# Side-chain changes in a minibinder against a YgiT-type zinc finger protein

The site on this target, a YgiT-type zinc finger domain-containing protein from Alicyclobacillus, poses a mixed chemical problem. One helix displays leucines and a glycine among charged side chains, while the neighboring strands and a cysteine-rich turn offer mostly polar groups and exposed backbone. A binder has to cover the nonpolar surface without leaving those polar groups buried and unpaired.

Target sequence: MRHPNTYDIAFKHRLGKEVWNVLELKARLWTHGNTEELLRRAIASYQEPIELEHSACCSRCGQPATERLDTFETNNGVTIDGVPTLVCKHCGNRSWDLLLVGKLEEMVLERPTGTKTTLDEMLTL

Starting minibinder, 73 residues: SARRFFNKFLEFALSMGVDGREARRIFRRYLRSGDMRRFKREMLDFVERHPALRNIPLFRQQVQKDLDFLERQ

Co-folded model of the target and the binder:
């Protein structure tokens, strides 16, 4: 008998019973009960236009700023195109959603200097 | 807002395997006191004490920028 691991318990709790039951039913129907494979397939196929924020405030000067897709460059010299970036027209400051920047940087941490990629490529499984 | 900042911070930290209990205590202290200067100091100290967070330099820079902005508010 298998014991649920810590990840499975935490993930089920975050989703809630209703969503988890639907996940298990879909896995039964399409992936032979394999919920991990169902999720992999769902993530690989999910494609929606990136929603950009148009009513934010610049974190440097406080003026209104809008998101646009722009180039993100890491300290280790990796370039990522197509990243939602809050750009302030008043002071030129560039900032990012905190979770987004943390994940992007972590995902490319070991890539060679000079690597060029796109956000779309990074989201492709 | 400080809550929006904290929620995104915590979600990233948890995804890196960092225990969130101390970070939650820091935020609770801020909610009770309203002391943004202390909140900023404690959050930056928290980042520096956890290698999984401190070794992600642009994340650290964005944390600093966000906290500076909140302090000015």
């Amino acid at each position: 008998m298998r014991h649920p691991n810590t990840y499975d318990i935490a993930f089920k709790h975050r989703l809630g019973k209703e969503v988890w039951n639907v996940l298990e039913l879909k896995a039964r129907l399409w992936t032979h009960g394999n919920t991990e494979e169902l999720l992999r397939r769902a993530i690989a196929s999910y494609q929606e236009p990136i929603e950009l924020e148009h009513s934010a405030c610049c974190s440097r000067c406080g003026q209104p700023a809008t998101e646009r897709l722009d180039t993100f460059e890491t300290n280790n010299g990796v370039t990522i195109d197509g990243v939602p970036t809050l750009v302030c027209k008043h002071c030129g400051n560039r900032s990012w959603d905190l979770l987004l920047v943390g994940k992007l940087e972590e995902m490319v941490l070991e890539r060679p200097t000079g690597t060029k990629t796109t956000l779309d490529e990074m989201l492709t499984l | 807002s400080a809550r929006r900042f904290f929620n995104k911070f915590l979600e990233f930290a948890l995804s890196m395997g960092v225990d969130g209990r101390e970070a939650r205590r820091i935020f609770r202290r801020y909610l009770r006191s309203g002391d943004m200067r202390r909140f900023k100091r404690e959050m930056l100290d928290f980042v520096e004490r956890h290698p999984a967070l401190r070794n992600i330099p642009l994340f650290r820079q964005q944390v600093q920028k966000d906290l500076d902005f909140l302090e000015r508010q």

All structures and effects on binding described here are predicted by computation, and none is an experimental result.

The binder initially meets the target mainly through its helices 1 and 5. Helix 1 follows the target from Asp97 to Glu106, and helix 5 reaches from target Glu105 across to target Ser59 and Arg60. Changes always refer to the binder. Each mutant is compared with the reference, the best design up to that point.

Mutant 1. F59W with K65E is predicted to stabilize the complex greatly. Binder Trp59, in helix 5, covers target Leu98 and Gly102 as the phenylalanine did and keeps the backbone hydrogen bond to target Glu105. Binder Glu65 trades the lysine's bond to the backbone of target Arg94 for hydrogen bonds to target Ser59 and Asn93 and a salt bridge with target Arg60. The larger ring, the new polar network or both could be responsible. This mutant becomes the reference.

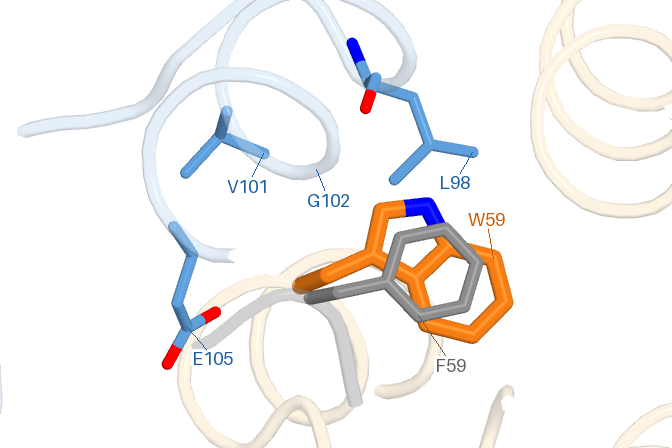
F59W beside target Leu98, Val101, Gly102 and Glu105, with the old side chain gray, the new one orange and target residues blue. Here and below, any dashes link polar atoms that lie close in one sampled model; some don't hold up in repeat predictions, and the text doesn't count them.

Mutant 2. K8S, M16R, A23P and I56R together are predicted to be neutral. Binder Ser8 gives up a salt bridge with target Asp97, while binder Arg16 gains one with target Glu106, so the two effects may cancel. Binder Arg56 rests against target Glu105 as the isoleucine did, and Pro23 in helix 2 has no lasting contact. The reference is unchanged.

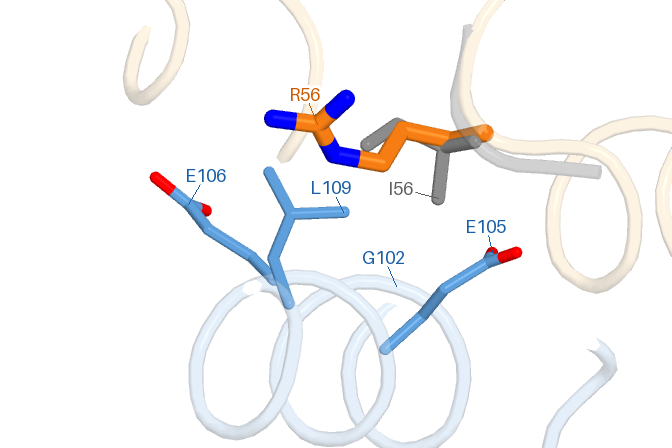
I56R with target Gly102, Glu105, Glu106 and Leu109.

Mutant 3. For F9W, P57R, Q62D and E65Y, the predicted effect is strongly negative, and the binder can no longer be placed reliably. In the reference, binder Gln62 hydrogen-bonds to the backbone of target Trp96, and binder Glu65 pairs with target Arg60. Disturbing both polar anchors is a plausible cause, although the other two changes may contribute.

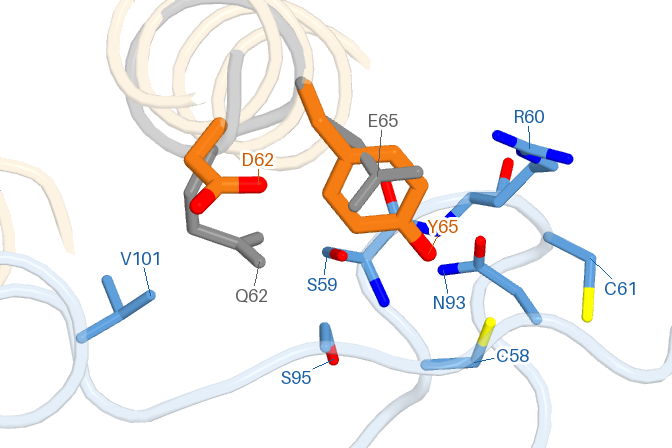
E65Y and Q62D laid onto the reference pose, near target Ser59, Arg60, Asn93 and Ser95.

Mutant 4. F5W, F12T, E65L and R72E are predicted to be highly deleterious, leaving no dependable model of the complex. Threonine probably cannot cover target Leu99, Gly102 and Lys103 as binder Phe12 does. Binder Leu65 also lacks the groups that bond to target Ser59, Arg60 and Asn93, so both ends of the interface may suffer.

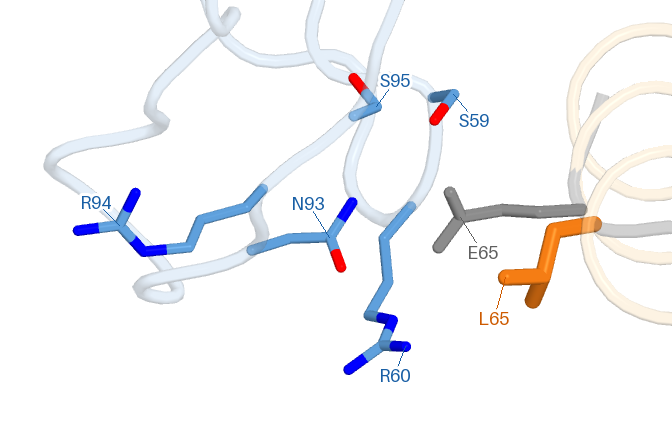
E65L laid onto the reference pose, beside target Ser59, Arg60 and Asn93.

Mutant 5. With F5M, K8L, E65D and F69L, the modelled interface deteriorates sharply and its geometry becomes uncertain. The changes remove the lysine that pairs with target Asp97 and the rings that touch target Leu98 and Ser59. Binder Asp65 keeps its charge but is one methylene shorter and may not reach the same partners. These effects cannot be separated.

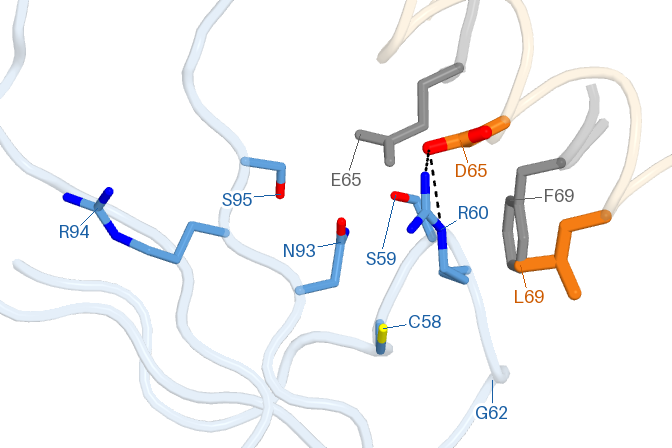
E65D and F69L among target Ser59, Arg60, Gly62 and Asn93.

Mutant 6. P57G, E65H, F69L and R72K are predicted to destabilize the complex severely, and no trustworthy arrangement emerges. All four lie in binder helix 5. Glycine may loosen the start of that helix, histidine cannot supply a negative charge for target Arg60, and lysine offers fewer hydrogen-bonding geometries to the target backbone than arginine does.

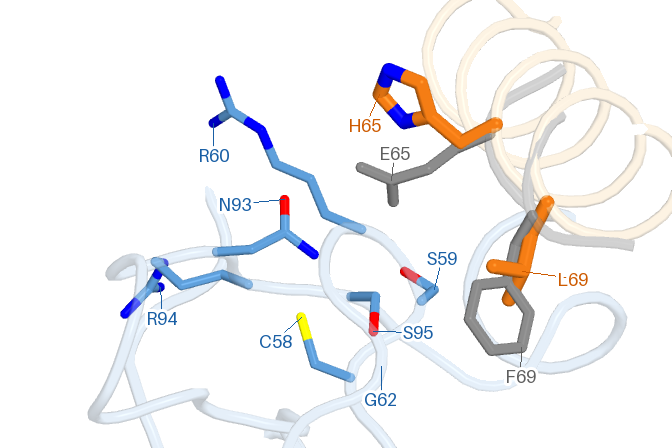
E65H and F69L with target Ser59, Arg60, Gly62 and Asn93.

Mutant 7. W59N alone has a large negative predicted effect, with no well-defined binding mode. Binder Trp59 lies over target Leu98 and Gly102, where the absence of a side chain on glycine leaves room for a broad ring. Both phenylalanine and tryptophan make these contacts, which suggests that asparagine is too small and polar for the spot.

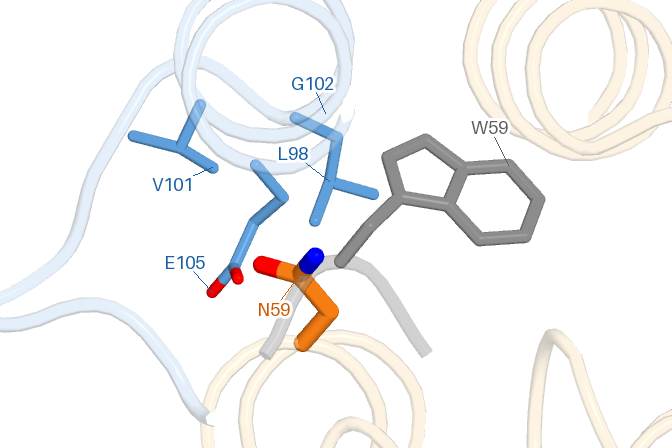
W59N facing target Leu98, Val101, Gly102 and Glu105.

Mutant 8. The combination of K8Q, L58F, D66N and R72L is predicted to be deleterious. Binder Phe58 keeps target Phe72 but leaves target Thr74 and Asn75 for Trp96 and Val101, and nearby binder Gln62 loses its bond to the backbone of target Trp96. Binder Gln8 replaces the salt bridge to target Asp97 with a hydrogen bond, while binder Leu72 lets go of target Ser59 and Arg60. The polar losses may outweigh the new packing.

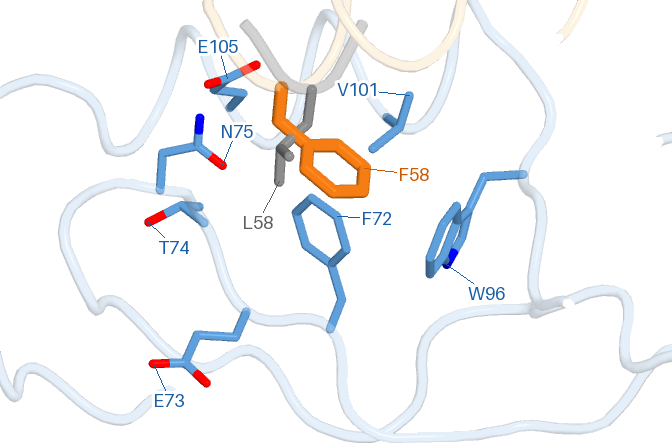
L58F amid target Phe72, Thr74, Asn75, Trp96 and Val101.

Mutant 9. With M16R alone, the modelled interface improves. The methionine in helix 1 only lies against target Glu106, whereas arginine keeps that contact and adds a salt bridge, the likely source of the gain. This suggests that the accompanying changes in mutant 2 masked a benefit. M16R is carried forward into the reference.

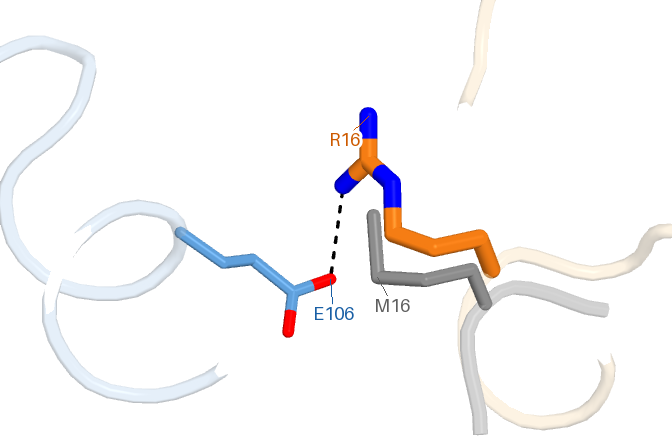
M16R next to target Glu106.

Mutant 10. F9L with F12L is predicted to be very deleterious, and the binder's position becomes unresolved. In the reference, binder Phe9 only grazes target Leu98, while binder Phe12 spreads over target Leu99, Gly102 and Lys103. Leucine preserves hydrophobicity but lacks a flat aromatic face, which may matter for the interface or for the binder's own fold.

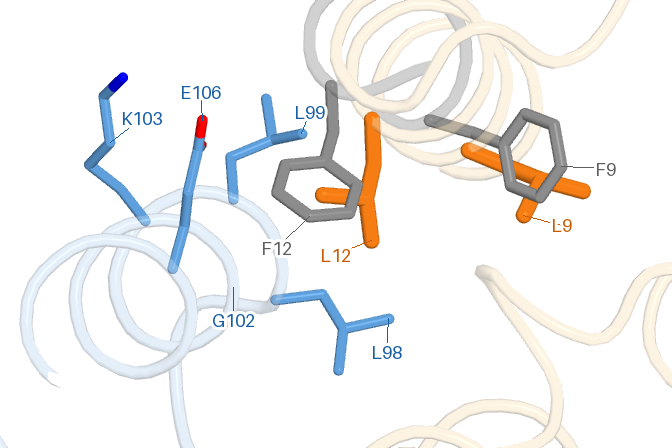
F12L and F9L along target Leu98, Leu99, Gly102 and Lys103.

Mutant 11. F12I, V63I, E65Y and D66A are predicted to destabilize the complex greatly. No reliable structure is available to show why. A branched isoleucine at binder position 12 may fit poorly against the target helix, and binder Tyr65 removes the carboxylate that accepts hydrogen bonds from target Ser59 and Asn93.

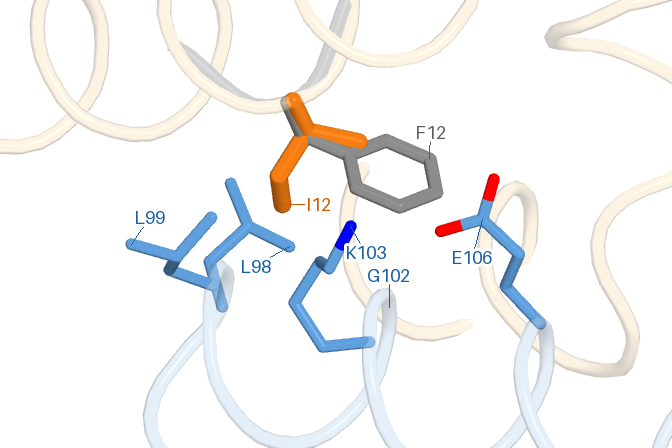
F12I laid onto the reference pose, against target Leu99, Gly102 and Lys103.

Mutant 12. For R16W, the predicted effect is strongly negative, with no convincing placement on the target. Tryptophan cannot form the salt bridge with target Glu106, but methionine also lacks it and is tolerated. The bulk and rigidity of the indole ring are therefore probably part of the problem.

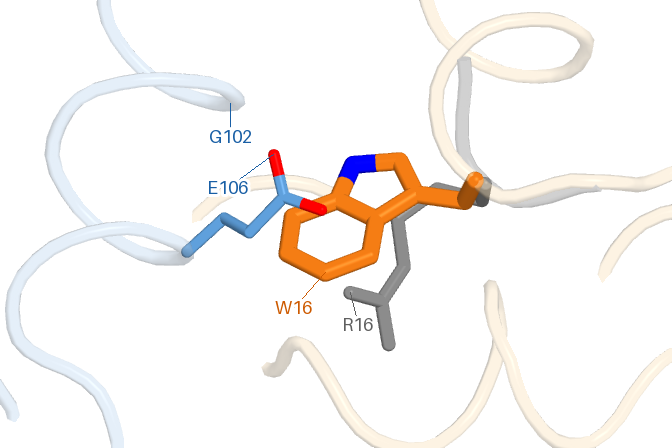
R16W laid onto the reference pose, near target Gly102 and Glu106.

Mutant 13. F69E and R72H are predicted to destabilize the complex. Binder Glu69 still touches target Ser59, but binder His72 loses the arginine's hydrogen bonds to the backbone of target Ser59 and Arg60, perhaps because it is too short. Binder Glu65 also loses its bond to target Ser59, so the pair appears to loosen this end of helix 5 from the target.

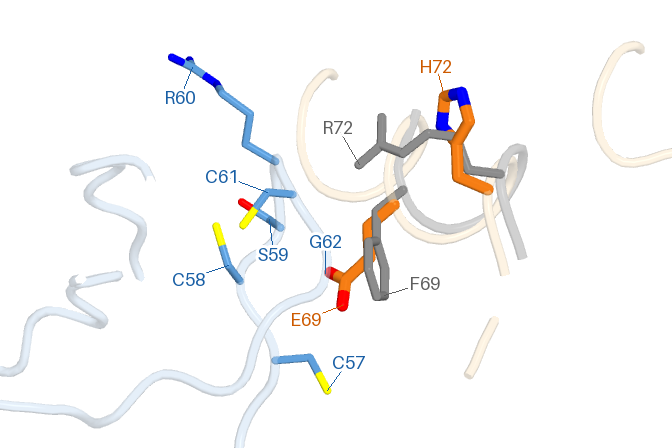
F69E and R72H beside the target segment from Cys57 to Gly62.

Mutant 14. K8A, I56M, V63A and D66K are predicted to be beneficial. Where the aspartate hardly reached the target, binder Lys66 lies along target Leu98 and hydrogen-bonds to the backbone of target Trp96. Binder Met56, in a loop, keeps the contacts with target Glu105 and Leu109. Binder Ala8 forfeits the salt bridge with target Asp97, and binder Ala63 only brushes target Leu98. Lys66 may outweigh those losses, but it is not tested alone. All four changes enter the reference.

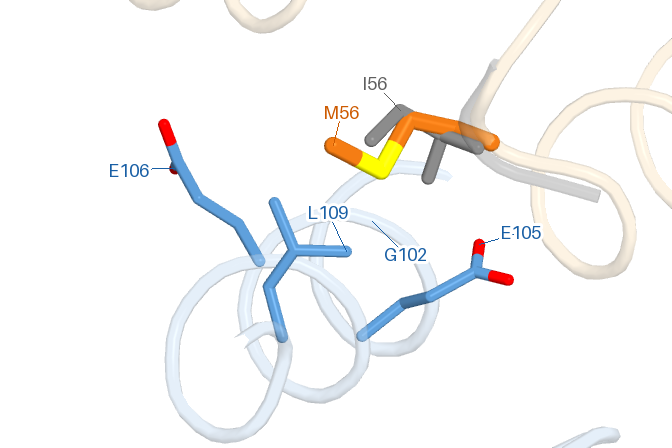
I56M near target Gly102, Glu105, Glu106 and Leu109.

Mutant 15. Under R16N, L58N, E65N and K66L, the modelled interface deteriorates drastically and has no settled geometry. The substitutions remove the charged partners of target Glu106 and Arg60, the leucine against target Phe72 and the amine that bonds to target Trp96. Any of these losses could contribute.

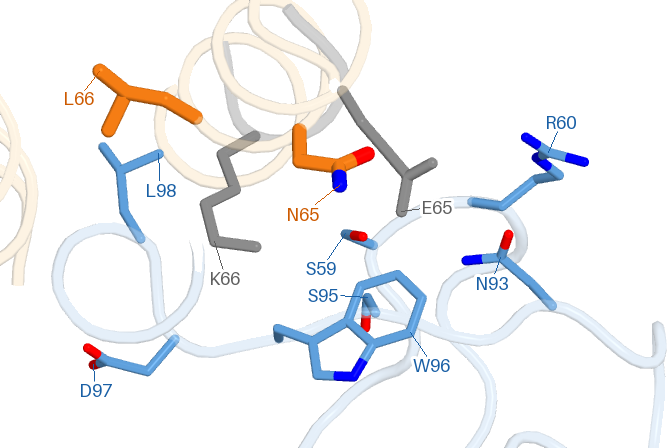
E65N and K66L laid onto the reference pose, with target Ser59, Arg60, Trp96 and Leu98.

Mutant 16. E11A, F12Y, M56L and K66D have a large negative predicted effect, and the bound arrangement is uncertain. Binder Tyr12 may push a hydroxyl into the close packing at target Leu99 and Gly102, while binder Ala11 offers target Leu99 less surface. Restoring aspartate at binder position 66 also removes the hydrogen-bond donor for target Trp96.

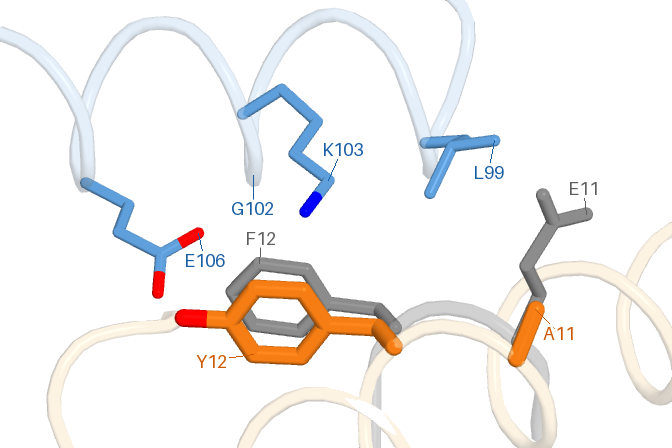
F12Y and E11A laid onto the reference pose, by target Leu99, Gly102 and Lys103.

Mutant 17. Q62Y is predicted to be deleterious. Binder Tyr62 still contacts target Trp96 and Val101, but it loses the glutamine's hydrogen bond to the Trp96 backbone and its contact with target Ser95. One helical turn away, binder Glu65 loses its bonds to target Ser59 and Asn93, suggesting that the ring also disturbs the neighboring polar network.

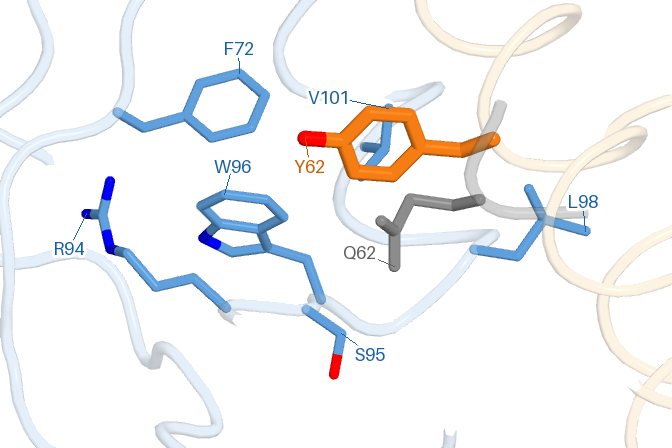
Q62Y among target Ser95, Trp96, Leu98 and Val101.

Mutant 18. Q61W is predicted to destabilize the complex strongly. Binder Gln61 only skims target Arg60, and the tryptophan finds no consistent partner. The binder shifts on the target, and its Ser15 loses a hydrogen bond to target Lys103. The local contacts do not explain so large an effect.

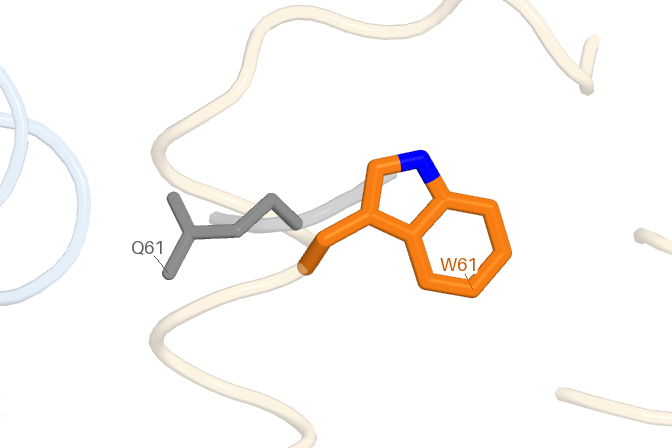
Q61W with the reference binder laid onto the mutant's pose, and no target residue near enough to draw.

The best design overall is mutant 14, which carries K8A, M16R, I56M, F59W, V63A, K65E and D66K relative to the start. Its interface is modelled with confidence, and the predicted improvement over the starting design is large.

Final sequence: SARRFFNAFLEFALSRGVDGREARRIFRRYLRSGDMRRFKREMLDFVERHPALRNMPLWRQQAQEKLDFLERQ

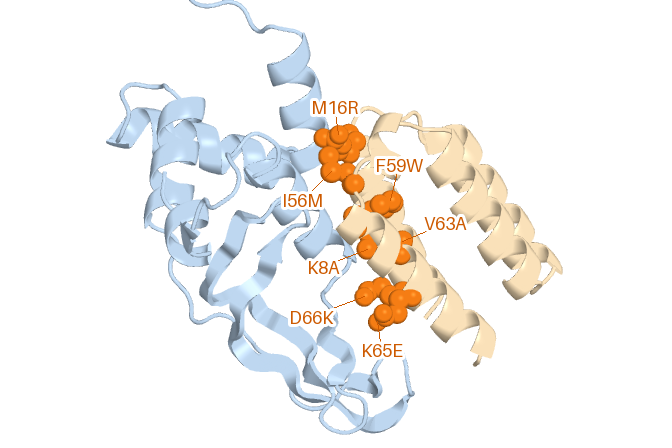
The whole final complex, with the target pale blue, the binder pale orange and side chains that differ from the start as orange spheres.

The predictions favor a binder that covers target Leu98, Leu99 and Gly102 with aromatic rings, here Phe5, Phe12 and Trp59, and places its Leu58 against target Phe72 and Thr74. Around this center they favor long polar side chains with specific partners. Binder Arg16 pairs with target Glu106, and binder Glu65 engages target Ser59, Arg60 and Asn93. Exposed target backbone is met by binder Gln62 and Lys66 at target Trp96, and by binder Arg72 at target Ser59 and Arg60. A salt bridge to target Asp97 appears dispensable.

Predictions for single changes argue against a small polar residue at binder position 59 and against bulky aromatics at positions 16, 61 and 62. Every mutant that replaces binder Phe12, Leu58, Glu65, Phe69 or Arg72 is also predicted to be deleterious, so these residues are best retained, although each is replaced only alongside other changes and its individual weight remains uncertain.